Designing a nanobody against ribosomal protein bS20

The target is bS20, a protein of the small ribosomal subunit, from Chloroflexota. Its binding site is a helical surface that mixes nonpolar and charged side chains. The binding effects described here come from structure-based prediction, and neither structures nor outcomes are measured.

Target sequence: MANTPSAKKRIRGTERKTARNKMRRSKLRTAVRGAREALAQTAPDAAHKAVMEAISHLDKAAGKRVIHRKNAARRKGRLMKQLSALENKK

Starting nanobody: QVQLQESGGGLVQPGGSLRLSCAASGSGLYIKEMGWYRQTPGNQRELVATIDYFGSTNYADSLKGRFTISRENAENTVYLQMNSLKPEDTAIYYCKYTLIQGNGPDEDYWGQGTQVTVSS

Here is the predicted structure of the unmutated complex.
């Protein structure tokens, strides 16, 4: 089954997608953690940049179907609400 | 309410240069992407260049490196430096901003357009 030429090509394609998705998830986790840390430190300029970075990764992960679009939208909304609240306190 | 104001268009001779600018009015804006598009009569609006929040750019292939997009985040302003202008570059140039909305889809805003005319 897995030893036919067609099956071998499909297996290689799946391995590349899995590696890319793992990297995208790791970058997303790092970016979201960075945004949450910057928001918690109440540093508006650092939080602004970090949230914009996390949103970029959320959009990309949703566009590549690494996460569901509704999941991405919910997390974006939460980050934006926290950022807006922090910037308005200035 | 976001309003976009383009400037810098006008009449220029072939081989000349112009710098377009576009500023967004408003506070608390979260601008994901800015860009320039152009349109000639009877044709669809075509991409010229985009730039994202982090400075990553995308250009229409036909411009062959003659145009440079840049942005100033502190002033919510995008620029288009147009060099080596040709009569074929004559068009209305529009800026476009894509804003992040916390409670909905991203929103696109367009400027009113500025005329660029390249003629002897």

Residues are numbered sequentially along each chain, not by an antibody scheme. Every mutation is in the nanobody, and the residues it touches are the target's. Each mutant is compared with the working design, the best one so far.

1. Tyr30Ser + Ile100Val shrinks two side chains. Tyr30, in CDR1, rests against target His48, Met80, Leu83 and Glu87, hydrogen bonding to the last; Ile100, in CDR3, meets Met52, Ile55 and Met80. Per the model, the pair probably impairs recognition severely. No reliable binding mode emerges, perhaps because too much nonpolar surface is lost.

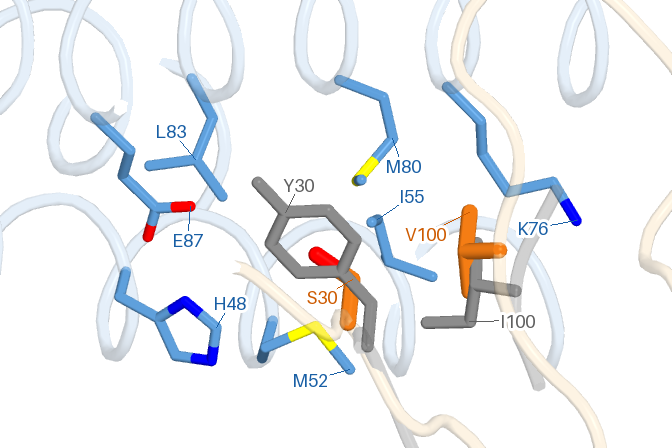
Tyr30Ser + Ile100Val near target Met52, Met80 and Glu87, with old side chains gray, new ones orange and target residues blue. Only one of the repeated predictions is pictured each time, with dashes for its possible hydrogen bonds; the text counts only contacts that most of the models share.

2. Tyr53Thr replaces a CDR2 ring lying against target His48 and Met52. Predicted binding is much weaker, and the nanobody's placement becomes uncertain. A short, branched threonine probably cannot cover the same surface.

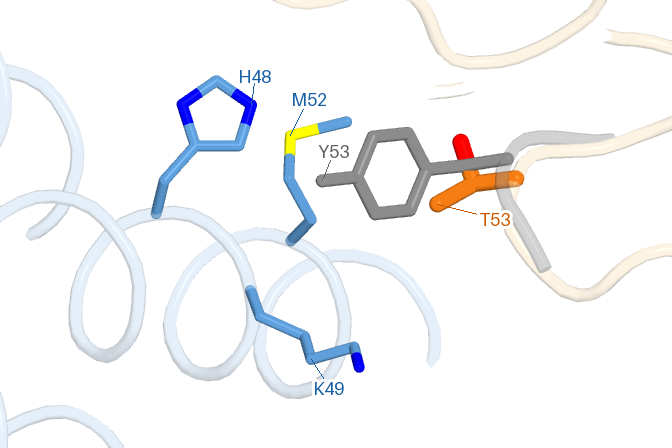
Tyr53Thr near target His48, Lys49 and Met52.

3. Tyr30Thr keeps a hydroxyl but removes the ring that touches target His48, Met80, Leu83 and Glu87. The computed effect on binding is strongly unfavorable. The complex again lacks a dependable arrangement, suggesting that a hydroxyl needs the ring's bulk and reach.

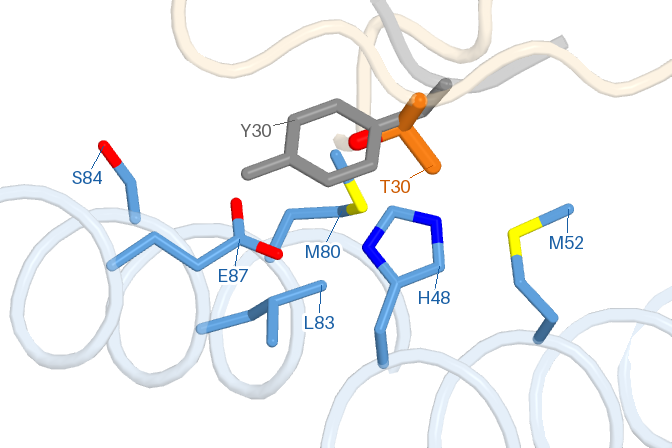
Tyr30Thr near target His48, Met80 and Glu87.

4. Tyr30Ile + Ile100Met puts aliphatic replacements at two positions that share target Met80. With both in place, predicted binding falls sharply and no convincing complex forms. Hydrophobicity alone seems insufficient, though the two effects cannot be separated.

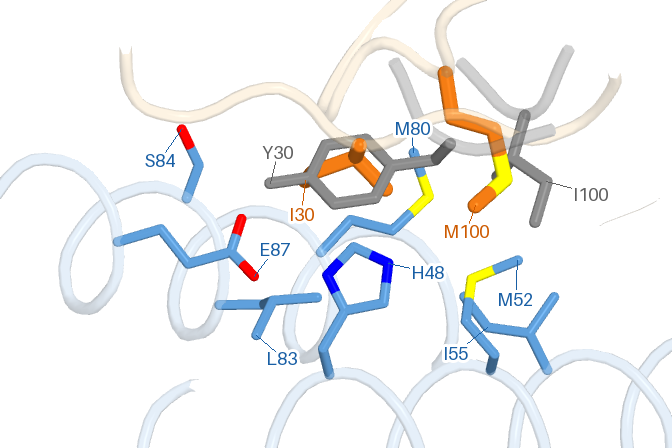
Tyr30Ile + Ile100Met near target Met52, Ile55 and Met80.

5. Gly102Leu adds a side chain where CDR3 only grazes target Gly77 and Met80. Grafting it onto the working design improves the predicted grip. Leu102 settles against Met80 and Ser84, probably burying surface that glycine leaves open. The mutation is carried forward.

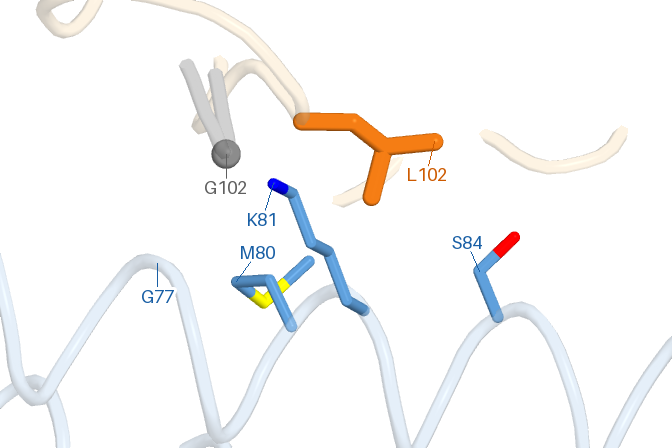
Gly102Leu near target Met80 and Ser84.

6. Lys32Tyr replaces a CDR1 lysine that forms a salt bridge with target Asp59 and lies near the like-charged Lys76. Per the model, it probably impairs recognition greatly, leaving no trustworthy placement. The salt bridge likely matters more than any repulsion from Lys76.

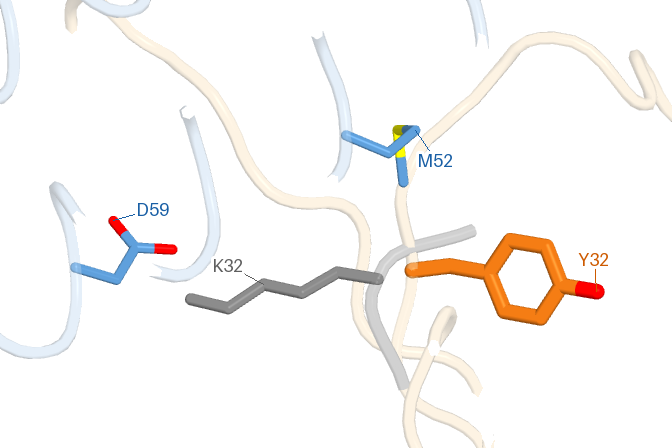
Lys32Tyr near target Met52 and Asp59, with the mutant laid onto the earlier design's pose.

7. Phe54Gln exchanges a CDR2 ring on target Met52 and Glu53 for an amide. Modelled binding is weaker. Gln54 hydrogen bonds to Ser56, His57 and Lys60, and nanobody Asp52 gains a salt bridge to Lys60, but nanobody Tyr53 leaves His48. Exposed polar contacts compete with water and may not repay the lost packing.

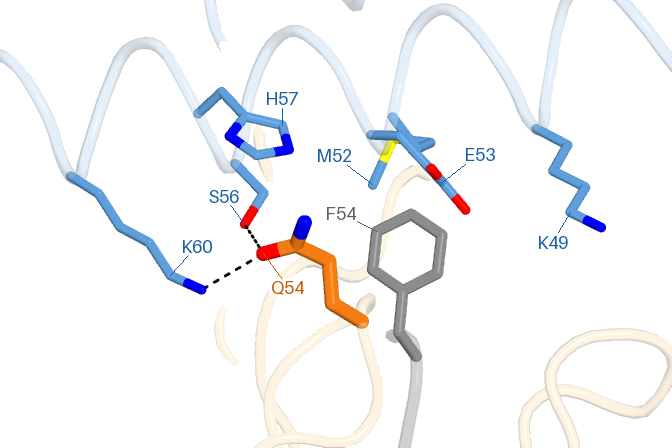
Phe54Gln near target Met52, Ser56, His57 and Lys60.

8. Phe54Gly + Leu102Ala trims the ring on target Met52 and Glu53 and the leucine on Met80 and Ser84. The computed effect is strongly unfavorable. Gly54 holds no lasting contact, Ala102 keeps only Met80, and nanobody Tyr53 loses His48. Reduced packing at either position could be responsible.

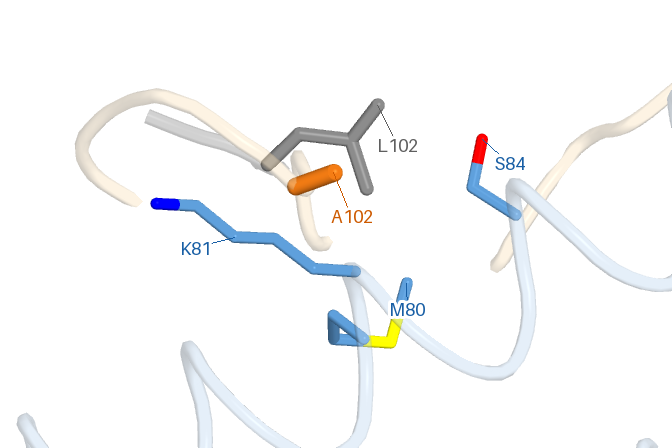
Leu102Ala near target Met80, Lys81 and Ser84.

9. Tyr53Phe removes only the hydroxyl from the ring against target His48 and Met52. With it in place, predicted binding falls. Phe53 keeps both partners and adds Lys49, so the contacts do not explain the decline.

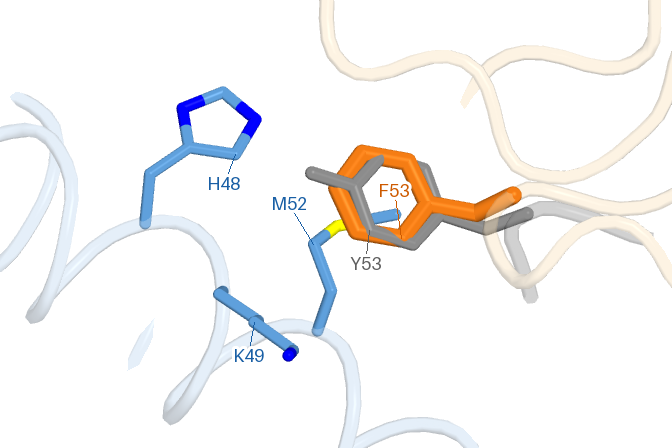
Tyr53Phe near target His48, Lys49 and Met52.

10. Ile100Ala + Leu102Phe shrinks the residue on target Met52, Ile55 and Met80 and enlarges the one on Met80 and Ser84. Adding the pair loosens the modelled grip. Each new residue touches only Met80, and nanobody Tyr30 trades packing on Glu87 for Met52. Bulk at one position apparently fails to replace bulk at the other.

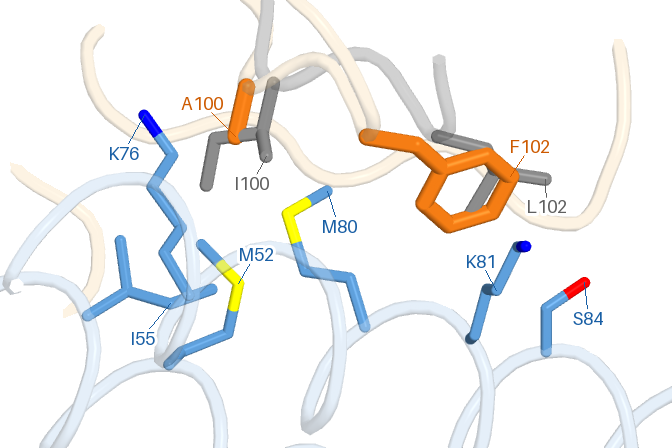
Ile100Ala + Leu102Phe near target Met52, Ile55, Met80 and Ser84.

11. Pro105Leu changes a CDR3 proline with no persistent target contact. Per the model, it probably enhances recognition. Leu105 only brushes Ala73, but target Lys76 now hydrogen bonds to the backbone of nanobody Gly104 and loses its salt bridge with nanobody Asp106. Removing proline's constraint may let the loop settle differently. The mutation joins the working design.

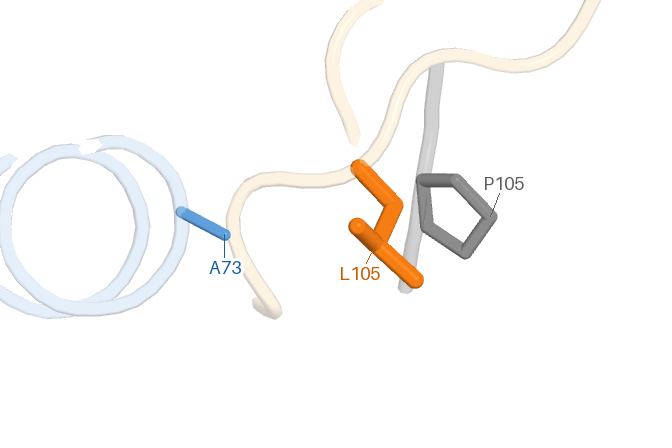
Pro105Leu near target Ala73.

12. Tyr30Trp enlarges the ring touching target His48, Met80, Leu83 and Glu87. Predicted binding is about the same. Trp30 keeps His48, Met80 and the Glu87 hydrogen bond, and swaps Leu83 for Ser84, which nanobody Leu102 gives up. Either ring seems able to pack and donate a hydrogen bond here. The working design retains tyrosine.

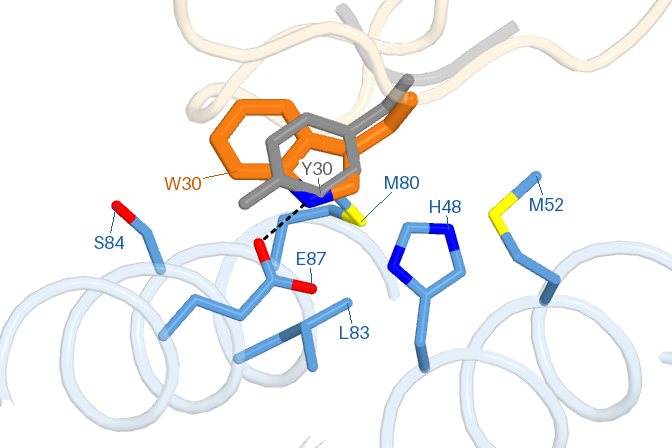
Tyr30Trp near target His48, Met80, Ser84 and Glu87.

13. Phe54His puts a smaller, more polar ring in place of the one on target Met52 and Glu53. The computed effect is unfavorable. His54 only skims Glu53 and Ser56, and nanobody Tyr53 loses His48, as with glutamine and glycine here. Phenylalanine may both pack and help position its neighbor.

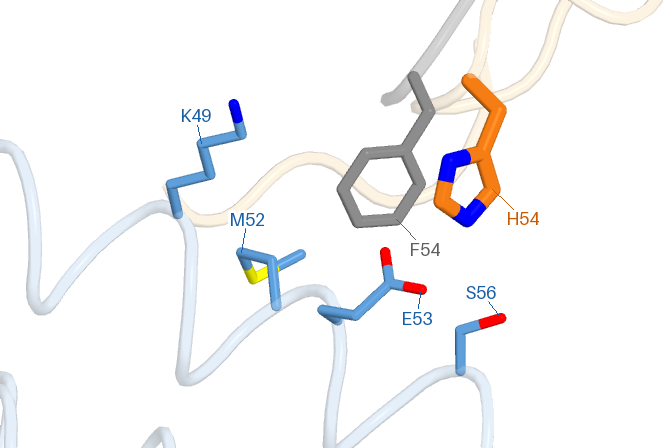
Phe54His near target Met52, Glu53 and Ser56.

14. Tyr30Trp + Gln101Arg again enlarges the ring on target His48, Met80, Leu83 and Glu87, and changes a CDR3 glutamine that scarcely reaches Met80. With both in place, predicted binding rises. Trp30 packs against Met80 and Ser84 and hydrogen bonds to Glu87, while nanobody Leu102 moves from Ser84 to Lys81. Since tryptophan alone is neutral, the gain points to arginine or the combination, although Arg101's faint contact with Met80 does not explain it. Both mutations are kept.

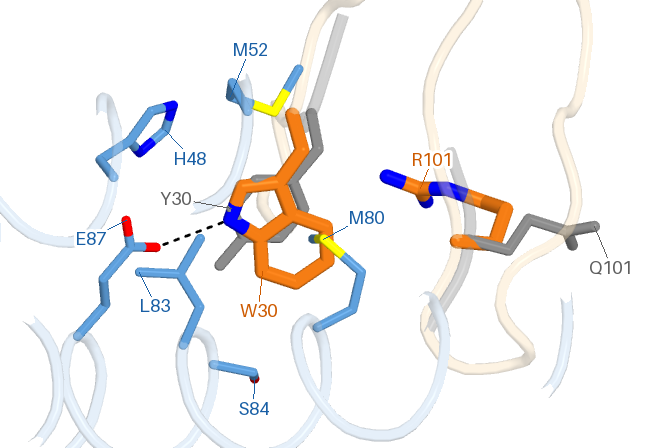
Tyr30Trp + Gln101Arg near target Met80, Ser84 and Glu87.

15. Leu102Tyr replaces the leucine now lying on target Met80 and Lys81. Grafting it onto the working design loosens the predicted grip. Tyr102 packs only on Ser84, and the hydrogen bond from nanobody Gly104 to target Lys76 disappears. The larger, rigid side chain may displace the loop.

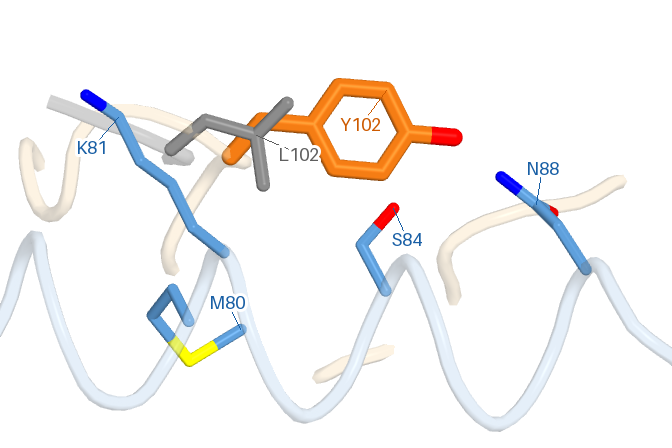
Leu102Tyr near target Met80, Lys81 and Ser84.

16. Ile31Trp + Lys32Val alters adjacent CDR1 residues: Ile31 grazes target Met52, while Lys32 packs on Ile55 and pairs with Asp59. Per the model, the pair probably impairs recognition severely. Neither replacement holds a stable contact, and nanobody Ile100 loses Met52. The missing salt bridge would fit the Lys32Tyr result, but tryptophan may also contribute.

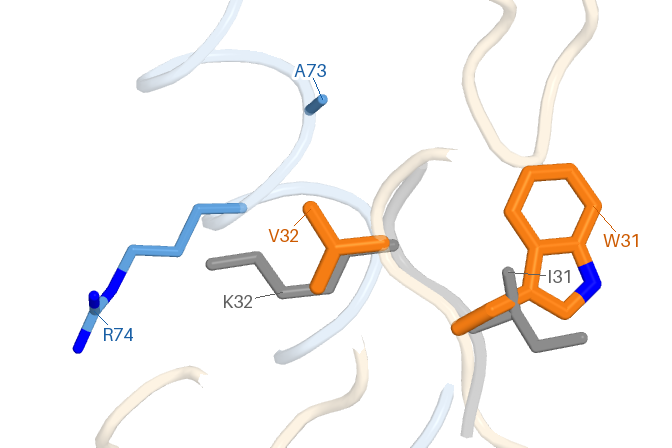
Ile31Trp + Lys32Val near target Ala73 and Arg74, with the old binder laid onto the new pose.

17. Trp30Thr + Tyr53Asp removes two rings, one engaging target Met80, Ser84 and Glu87, the other His48, Lys49 and Met52. Modelled binding is much weaker, with no dependable placement. Losing both broad surfaces and bringing a charge near Met52 are plausible causes.

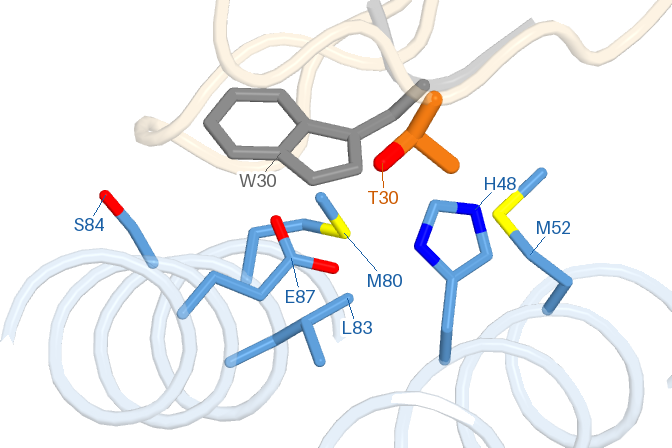
Trp30Thr near target Met80, Ser84 and Glu87, with the mutant laid onto the earlier design's pose.

18. Ile100Leu moves a branch point in the side chain now touching target Met52, Lys76 and Met80. The computed effect is strongly unfavorable. Leu100 still meets both methionines and trades Lys76 for Ile55, which nanobody Lys32 loses. Precise shape may matter, but these modest shifts do not explain so large a drop.

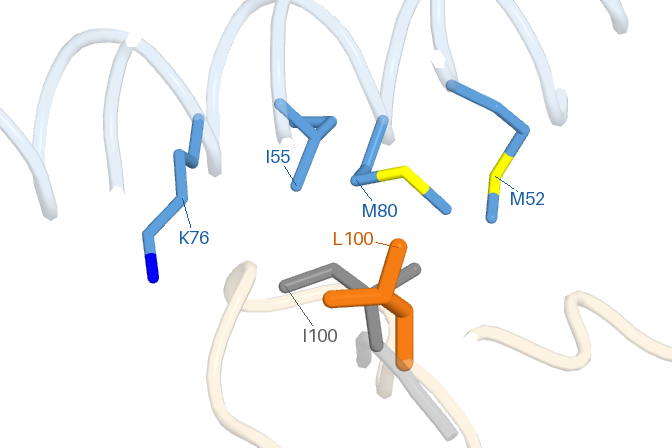
Ile100Leu near target Met52, Ile55, Lys76 and Met80.

19. Trp30Thr, on its own, removes the ring that packs on target Met80 and Ser84 and hydrogen bonds to Glu87. With it in place, predicted binding falls. Thr30 keeps only Met80, probably being too short for the rest. The complex stays defined, unlike in mutant 3, so the accumulated CDR3 mutations may cushion the loss. The milder decline also implicates Tyr53Asp in the result of mutant 17.

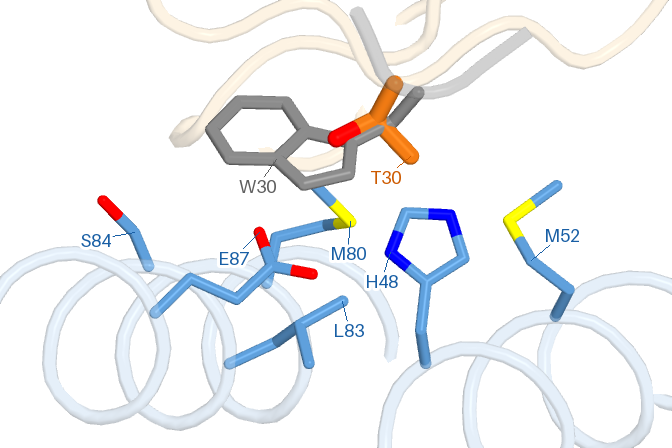
Trp30Thr near target Met80, Ser84 and Glu87.

The best design overall is mutant 14, carrying Tyr30Trp + Gln101Arg + Gly102Leu + Pro105Leu. It is predicted to bind far better than the starting nanobody, with a confidently modelled interface.

Final nanobody: QVQLQESGGGLVQPGGSLRLSCAASGSGLWIKEMGWYRQTPGNQRELVATIDYFGSTNYADSLKGRFTISRENAENTVYLQMNSLKPEDTAIYYCKYTLIRLNGLDEDYWGQGTQVTVSS

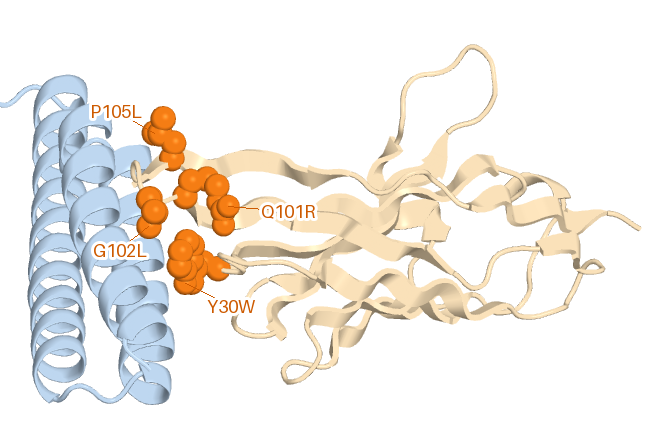
The whole final complex, with the target pale blue, the nanobody pale orange and side chains that differ from the start as orange spheres.

The predictions favor a binder that covers target Met52 and Met80 with well-fitted nonpolar side chains and meets the surrounding charges. In CDR1, position 30 needs tryptophan or tyrosine to pack on Met80 and hydrogen bond to Glu87, and Lys32 supplies the salt bridge to Asp59. In CDR2, they favor Tyr53 against target His48, Lys49 and Met52, with Phe54 beside it on Glu53 and Ser56.

In CDR3, they favor Ile100 spanning the two methionines and Leu102 on target Met80 and Lys81. Leu105 is preferred to proline, possibly because it lets the Gly104 backbone reach target Lys76, and Arg101 helps alongside Trp30 for unclear reasons.

The models argue against small residues at nanobody positions 30 and 53, polar replacements at 54, an aromatic ring at 102 and loss of the lysine at 32. Even conservative swaps deserve caution, since Tyr53Phe and Ile100Leu both weaken predicted binding while keeping most of their contacts.